# Side-chain changes in a minibinder against a Ruegeria HEAT repeat protein

The target is a HEAT repeat protein from Ruegeria.

Target sequence: MATVDDLRNELTDYDGRDPSVLSEIAARHEDQPWFLSSLADLAPDEEAVVSEGATWIIKAMVEKGHDFMPQDVERLVVGLDEVTAWQAQLHICQSLVHMSVPQEVEPILKQWLNPLLDAPRPFVRAWATDALCRLCDKHSDRWNVLEQMSEDKAASVRSRVRNLMTEFGER

Starting minibinder sequence: NKEKKRKRTIKRIKRDLKALKKEIKQLKNHKENGMSEKEIKAIKKIIKFALERIIEYLEELLQ

In silico complex, binder last:
């Protein structure tokens, strides 16, 4: 807990564009057991660069194979409604495939993801579709989402949908 | 500084209290919202997690 505010102060150096400072912060702390939990607490931060930076680091770490544990997912989920920066939302969507999402919080994540299918940013819509598809237990539910999003205006969304349809197959 | 840290901790408590209020409201209206048993269980878990984190933050303020 005491480390959350120290980490927050480090994240205020992020300019919202160049992630090199975020990579340096991650390199300093990636082996600390408190690090991912603190980032989860900072995801809903009121300062956009703090929220964007914290979620960027979460994404970078899980993509490298670091474990975002079930208790970290639980901490993230409590604050999801306050994650309003589109970059932070995007980072979380991109991260979900790499997380061990507890079954009991899946409905809350699905509830959070559903409105993002209508987000203004095509990349947010595309990656929300990806994340939601992976959380569906039933293939029919997954396929309904893919069919809905296959008609999206943006080519980046339609391309993501085609890749997902290939990955999961028609069934 | 110490004052800024306490202020941020209070903001985090307020955020978790807001989440609690929302989830309790959903439980009170679960029939009107057509909520499944799985969804009800999920909301109860979020309430638990929010309470546990609020307690952590309150203990920090007592330091």
């Amino acid at each position: 807990m005491a480390t959350v505010d120290d980490l927050r102060n480090e994240l205020t150096d992020y300019d919202g564009r160049d992630p090199s400072v975020l990579s340096e912060i991650a390199a300093r702390h990636e082996d600390q057991p408190w690090f991912l939990s603190s980032l989860a607490d900072l995801a809903p931060d009121e300062e956009a660069v703090v929220s964007e930076g914290a979620t960027w680091i979460i994404k970078a770490m899980v993509e490298k194979g670091h474990d975002f544990m079930p208790q970290d997912v639980e901490r993230l989920v409590v604050g999801l409604d306050e994650v309003t920066a589109w970059q932070a939302q995007l980072h979380i969507c991109q991260s979900l495939v790499h997380m061990s999402v507890p079954q009991e919080v899946e409905p809350i994540l699905k509830q959070w993801l559903n409105p993002l299918l209508d987000a203004p940013r095509p990349f947010v819509r595309a990656w929300a579709t990806d994340a939601l598809c992976r959380l569906c237990d039933k293939h029919s539910d997954r396929w309904n989402v893919l069919e809905q999003m296959s008609e999206d205006k943006a080519a980046s969304v339609r391309s993501r949908v085609r890749n997902l349809m290939t990955e999961f197959g028609e069934r | 500084n110490k004052e800024k840290k306490r202020k941020r901790t209070i903001k985090r408590i307020k955020r978790d209290l807001k989440a609690l209020k929302k989830e309790i409201k959903q439980l009170k209206n679960h029939k009107e919202n057509g909520m499944s048993e799985k969804e009800i269980k999920a909301i109860k878990k979020i309430i638990k997690f929010a309470l546990e984190r609020i307690i952590e933050y309150l203990e920090e303020l007592l330091q």

The structures and binding effects described here, however plausible, are computed rather than measured.

## The start of helix 2 and the basic face of helix 1

The first mutant carries Glu39Tyr, and predicted binding is greatly reduced relative to the starting design. Early in binder helix 2, the glutamate only grazes target Pro107, whereas tyrosine rests against both Pro107 and Ile108. Elsewhere, binder Arg15 gains a hydrogen bond to the backbone of target Asp41, and binder Lys22 loses its packing against target Asp81. The added bulk may disturb the seating of the binder more than the new hydrophobic contact helps.

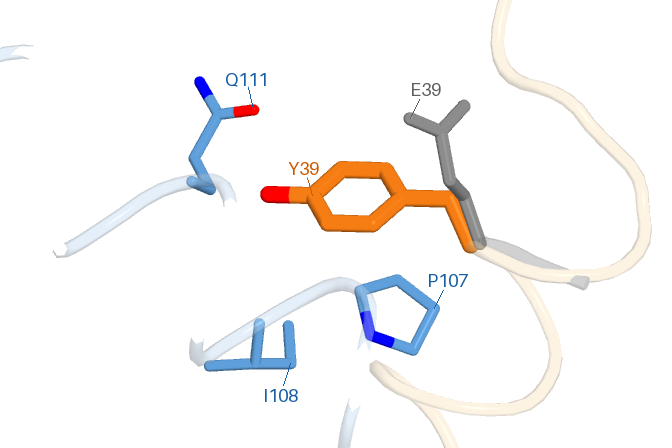
Glu39Tyr, with the old side chain in gray, the new one in orange, and target Pro107, Ile108 and Gln111 in blue. These views use one predicted model apiece and draw its polar contacts as dashes; the text follows the consensus of the predictions, so the two can differ.

With Lys11Arg + Arg15Lys, the modelled interface deteriorates sharply. In helix 1 of the starting design, Lys11 forms a salt bridge with target Glu46, and Arg15 lies against target Pro44 and Glu82. The mutant cannot be placed reliably on the target. Since net charge is preserved, the shape and reach of each basic side chain appear to matter.

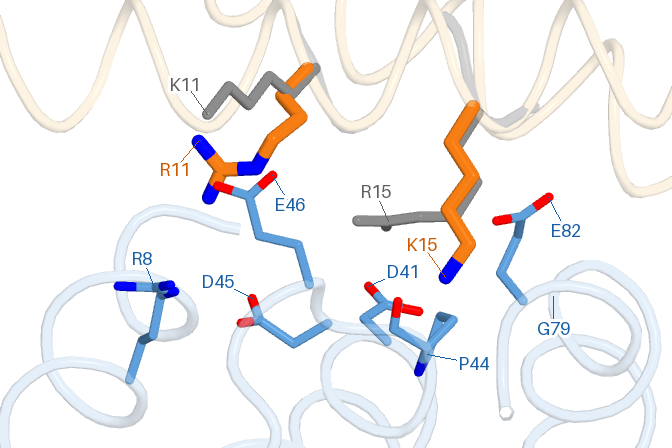
Lys11Arg + Arg15Lys laid onto the earlier design's pose, near target Asp41, Pro44, Glu46 and Glu82.

Lys18Arg improves predicted binding. Both side chains reach from binder helix 1 to form a salt bridge with target Glu82, so the contacts alone do not explain the gain. Arginine's broad guanidinium group may meet the carboxylate with better geometry. This mutant becomes the running best, and Arg18 is carried forward.

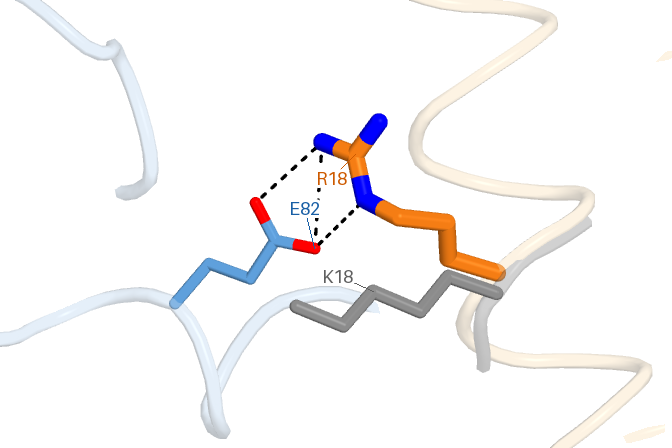
Lys18Arg beside target Glu82.

For Lys5His + Ala42Met, predicted binding is strongly reduced. In helix 1, histidine stays against target Asp5 and hydrogen bonds to it, but lacks the lysine's salt bridge with target Asp6. In helix 2, methionine meets the same target Pro107 and Ile108 as alanine. Binder Phe49 gains contact with target Val78, while binder Lys22 and Ile46 lose packing and Lys38 loses its bridge to target Asp137. Lost charge, added bulk or both could be responsible.

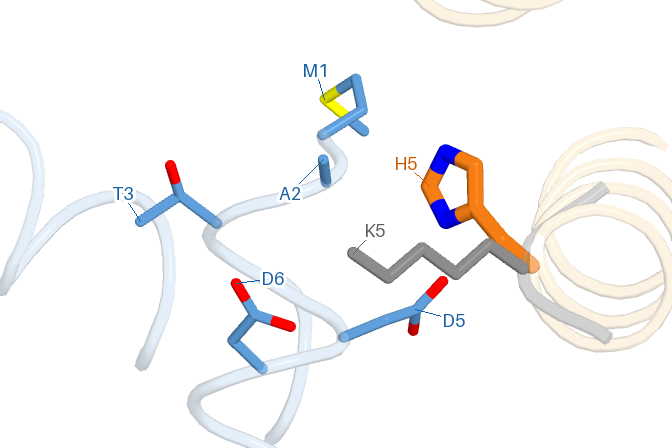
Lys5His near target Thr3, Asp5 and Asp6.

## The two ends of the interface

The change Tyr57Phe reduces predicted binding. Near the end of binder helix 2, tyrosine hydrogen bonds to target Asp41, which phenylalanine hardly reaches. Binder Arg8 gains a salt bridge with target Glu46, but the mutant still falls behind. Because the ring is retained, the hydroxyl is the likely source of tyrosine's advantage.

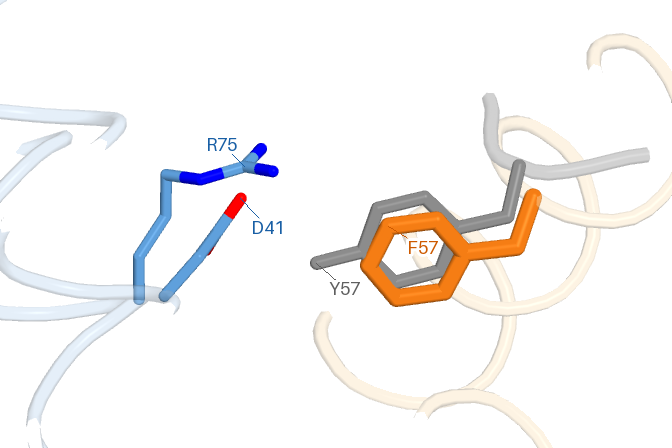
Tyr57Phe with target Asp41 and Arg75.

Combining Glu39Pro + Ala42Lys makes the modelled interface deteriorate severely. The binder shifts, leaving its Pro39 without a stable partner and its Lys42 brushing target Pro33, where alanine had sat against target Pro107 and Ile108. Binder Lys5 also loses its salt bridge, and Lys22 its packing. Proline may distort helix 2, and a long charged side chain seems ill suited to that nonpolar patch, but the effects cannot be separated.

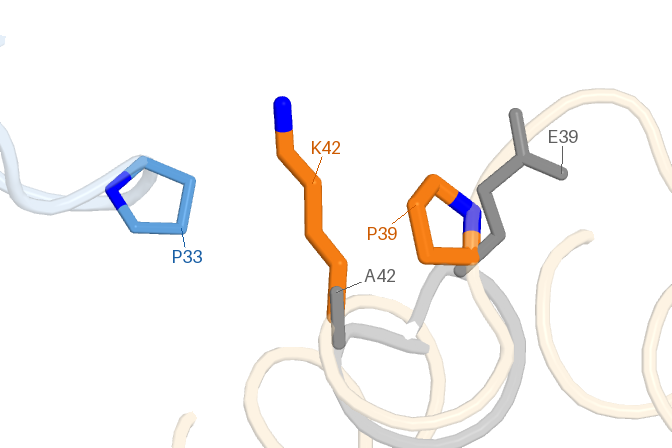
Glu39Pro + Ala42Lys with target Pro33, showing the old binder laid onto the new pose.

Predicted binding of the Lys5Tyr + Asp16Glu mutant is greatly reduced, and no dependable bound arrangement emerges. Both changes are in helix 1. Tyrosine lacks the charge that pairs binder Lys5 with target Asp6, while glutamate lengthens an acidic side chain that previously just skimmed the nonpolar target Val78. Either could contribute.

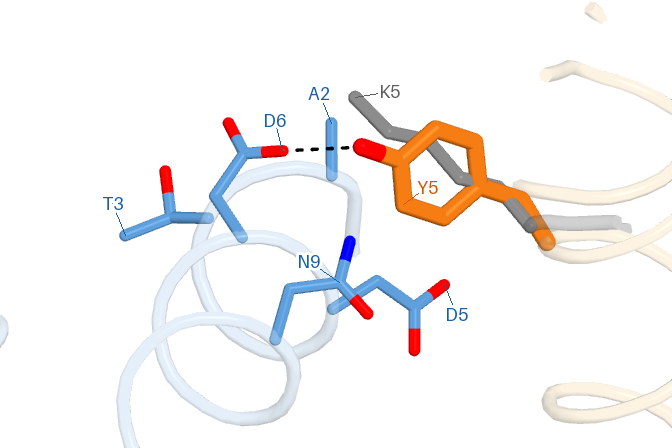
Lys5Tyr near target Asp5, Asp6 and Asn9.

Arg53Leu brings a large reduction in predicted binding. From binder helix 2, the arginine forms a salt bridge with target Asp41 and a hydrogen bond to the backbone of target Arg75. Leucine preserves packing against target Arg75 and Val78 but can make neither polar interaction, and the bridge from binder Lys5 to target Asp6 disappears too. Arginine's bonds appear to outweigh its proximity to the like-charged target Arg75.

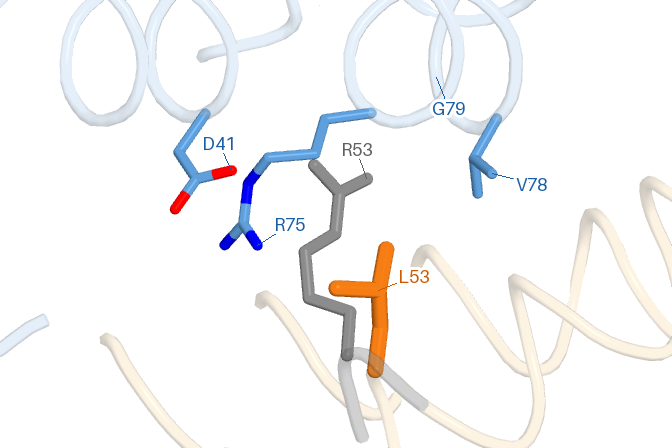
Arg53Leu among target Asp41, Arg75, Val78 and Gly79.

With Arg8Lys, the modelled interface deteriorates markedly. The original helix 1 arginine lies against target Asp5 and the target's own Arg8, bringing positive charges together. Lysine keeps that unfavorable pairing and gives up the packing against target Asp5, although it hydrogen bonds to target Asn9. Its more concentrated charge may be harder to accommodate here.

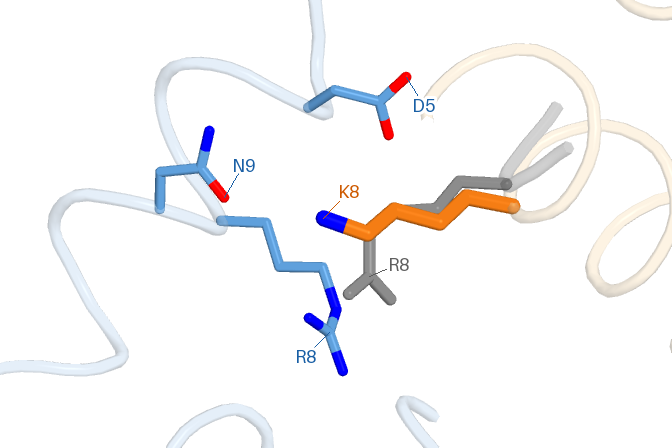
Binder Arg8Lys facing target Asp5, Arg8 and Asn9.

In the Glu56Ile mutant, predicted binding is much reduced. The glutamate, late in helix 2, forms a salt bridge with target Arg75, whereas isoleucine finds no lasting partner. Binder Lys45 gains a bridge to target Glu74, binder Ile46 trades target Ile108 for Val78, and binder Phe49 leaves target Glu74. Binder Lys5 loses its bridge as well. The original charge pair may help hold the helix in position.

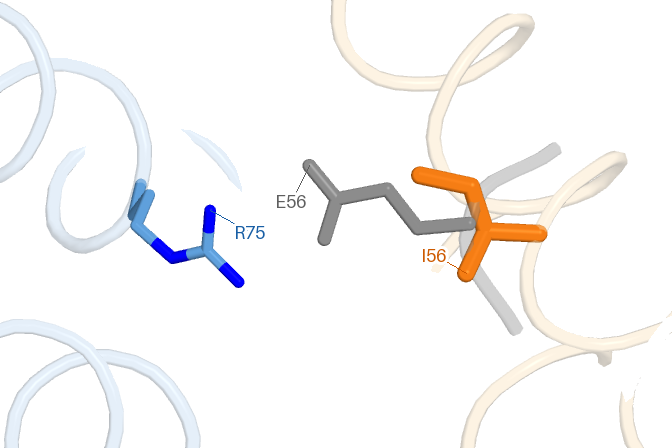
Glu56Ile opposite target Arg75.

## The polar rim of both helices

Thr9Asn strongly reduces predicted binding. The helix 1 threonine makes only glancing contact with target Asp5, and asparagine has no consistent contact, so the local interactions explain little. The salt bridge between binder Lys5 and target Asp6 is lost one turn away, suggesting an indirect effect on how the helix end sits.

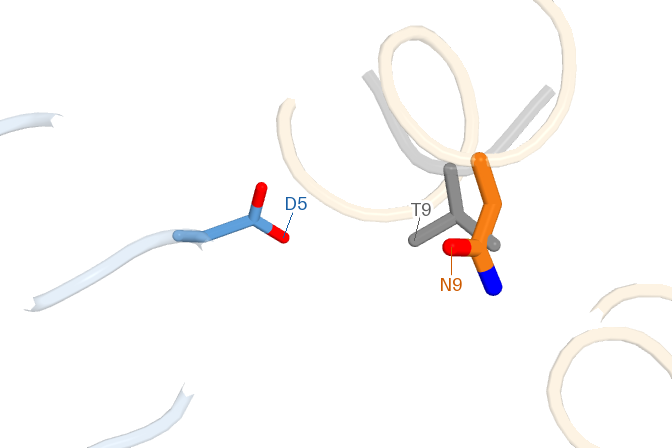
Thr9Asn next to target Asp5.

When Lys11Arg is made alone, predicted binding is reduced. Either residue forms a salt bridge from helix 1 to target Glu46, and the contacts offer no clear cause. The same exchange is favorable at binder position 18, so the choice between lysine and arginine evidently depends on the site.

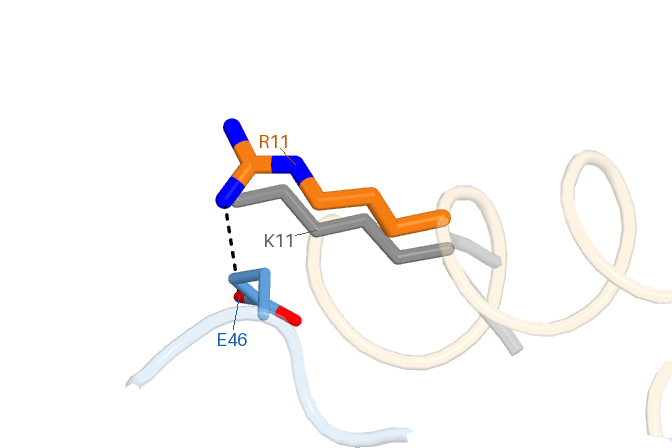
Lys11Arg beside target Glu46.

The next mutant, Glu39Thr, has reduced predicted binding. Threonine lightly touches target Pro107 and Gln111, little different from the glutamate's marginal contact. Since tyrosine also does worse at this position, glutamate may contribute through its charge, perhaps by stabilizing the N-terminal turn of binder helix 2.

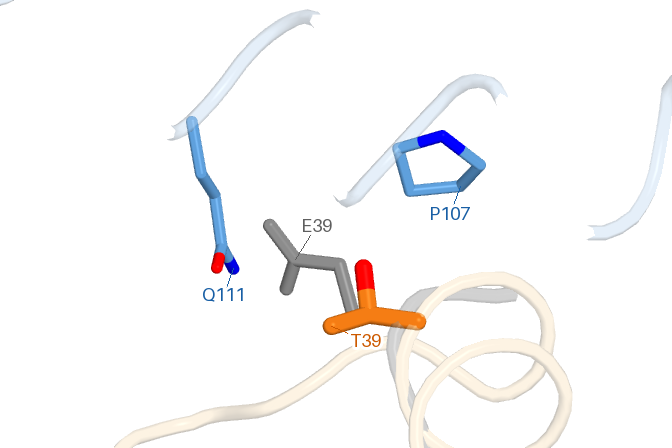
Glu39Thr near target Pro107 and Gln111.

Under Tyr57Lys, the modelled interface deteriorates substantially. The hydrogen bond from helix 2 to target Asp41 is lost, and lysine settles on no target residue despite its complementary charge. Together with the phenylalanine result, this suggests that the site favors a hydroxyl held in place by a rigid ring.

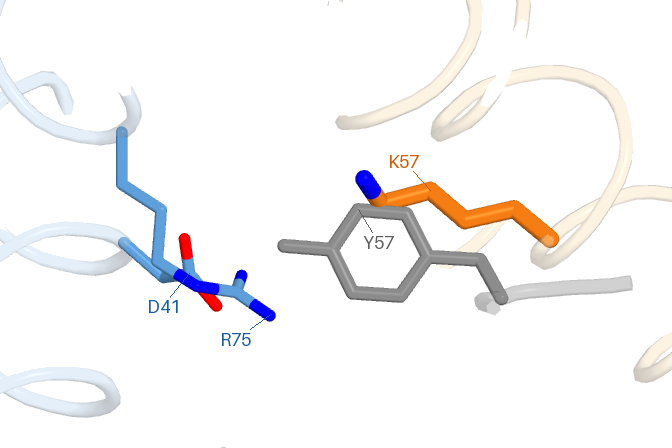
Tyr57Lys with target Asp41 and Arg75.

Glu56Leu leaves predicted binding greatly reduced. Like isoleucine, leucine gives up the salt bridge to target Arg75 and makes no stable contact of its own. Binder Lys45 again pairs with target Glu74, now losing its packing against target Glu104, and binder Lys5 again loses its bridge. Leucine is a good helix former, so the missing carboxylate is the likelier explanation for both mutants.

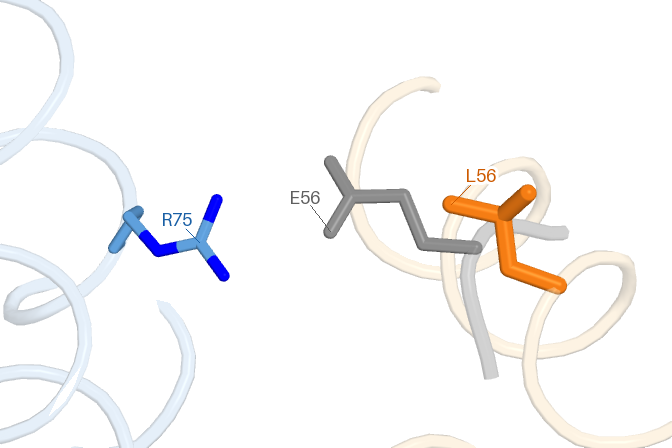
Glu56Leu opposite target Arg75.

On its own, Arg15Lys sharply reduces predicted binding. In the running best, this helix 1 arginine hydrogen bonds to the backbone of target Asp41 while lying against target Pro44 and Glu82. Lysine keeps the Glu82 contact but bonds to the Pro44 backbone instead and no longer packs against that residue. Arginine's length and flat end group seem necessary to span the site.

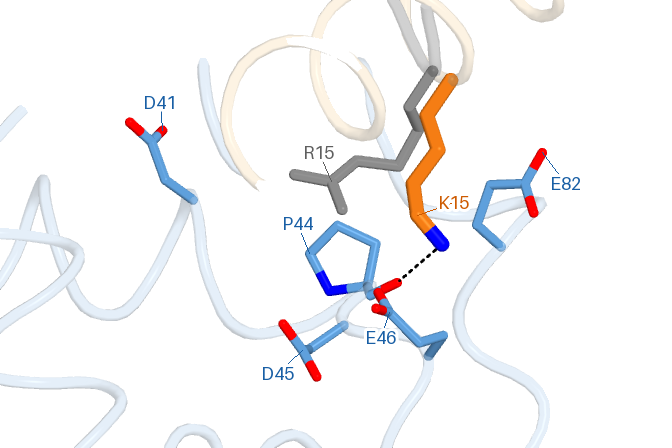
Arg15Lys among target Asp41, Pro44 and Glu82.

With Arg8Asn, the modelled interface improves. The arginine's packing against target Asp5 and Arg8 gives way to a hydrogen bond from asparagine to target Asp5. A short, neutral amide plausibly relieves the repulsion that both arginine and lysine experience beside target Arg8. The running best now carries Asn8 as well as Arg18.

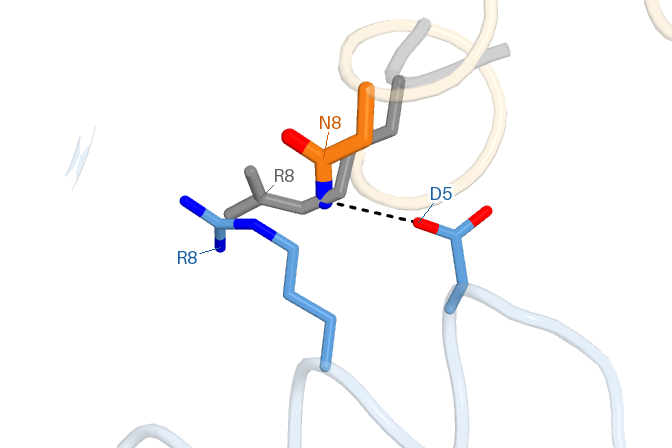
Binder Arg8Asn facing target Asp5 and Arg8.

## The nonpolar middle of helix 2

For Ile46Ala + Phe49Ala, predicted binding is severely reduced. In the running best, Ile46 sits against target Val77 and Ile108, and Phe49 against target Glu74. With both trimmed to methyl groups, the binder has no well-defined position on the target. Loss of buried nonpolar surface is a likely cause, though the share of each change is unknown.

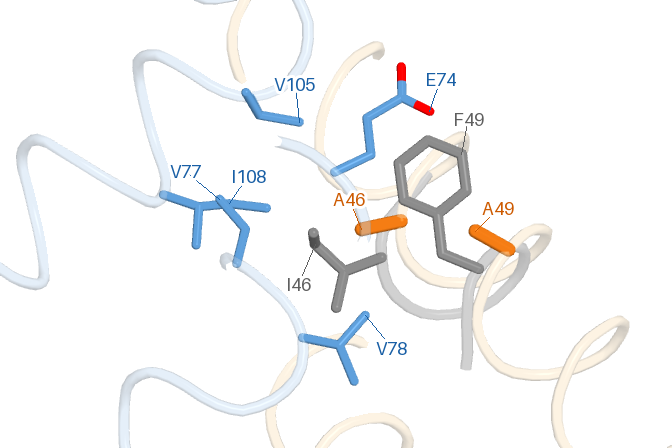
Ile46Ala + Phe49Ala over target Glu74, Val77, Val78, Val105 and Ile108.

For Met35Leu + Phe49Leu, predicted binding is improved. Binder position 35, in the connecting loop, has no persistent target contact before or after. Leu49 retains the contact with target Glu74 and adds target Val78. Binder Lys45 gains salt bridges with target Glu74 and Glu104, while binder Arg53 loses packing against target Asp41 but keeps its bridge. Leucine may fit this surface better than the aromatic ring, although a contribution from the loop cannot be excluded. Both changes are kept.

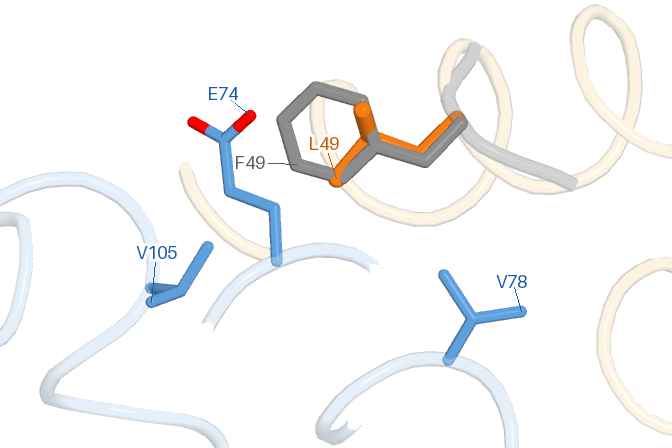
Phe49Leu near target Glu74, Val78 and Val105.

## The whole interface

The best design overall carries Arg8Asn + Lys18Arg + Met35Leu + Phe49Leu. Its predicted binding is greatly improved over the starting design, and its interface is modelled with confidence.

Final minibinder sequence: NKEKKRKNTIKRIKRDLRALKKEIKQLKNHKENGLSEKEIKAIKKIIKLALERIIEYLEELLQ

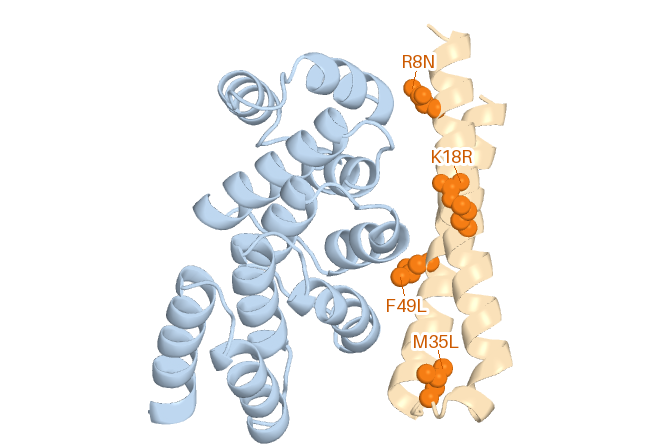
The final complex, with the target in pale blue, the binder in pale orange, and side chains that differ from the start as orange spheres.

On binder helix 1, the predictions favor basic side chains facing the target's acidic residues. Binder Lys5, Lys11, Arg12, Arg18 and Lys22 pair with target Asp6, Glu46, Asp5, Glu82 and Asp81, respectively, and binder Arg15 reaches the backbone of target Asp41. Arginine is preferred at positions 15 and 18, and lysine at 11. Position 8, which faces a target arginine, does best with neutral asparagine.

On binder helix 2, they favor a nonpolar strip of Ala42, Ile46 and Leu49 against target Pro107, Ile108, Val77 and Val78, with Leu49 tested only alongside Leu35. Binder Lys38 and Lys45 add salt bridges at its edge. Farther along, binder Arg53 and the hydroxyl of Tyr57 engage target Asp41, and binder Glu56 pairs with target Arg75.

The predictions disfavor replacing those polar groups at positions 53, 56 and 57 with nonpolar ones, trimming positions 46 and 49 together, and treating lysine and arginine as interchangeable. Larger residues at position 42 fare poorly, though they are tested only in combination. Binder Thr9 and Glu39 are preferred over every replacement tried, so sparse contact with the target does not mean that a position is free to change.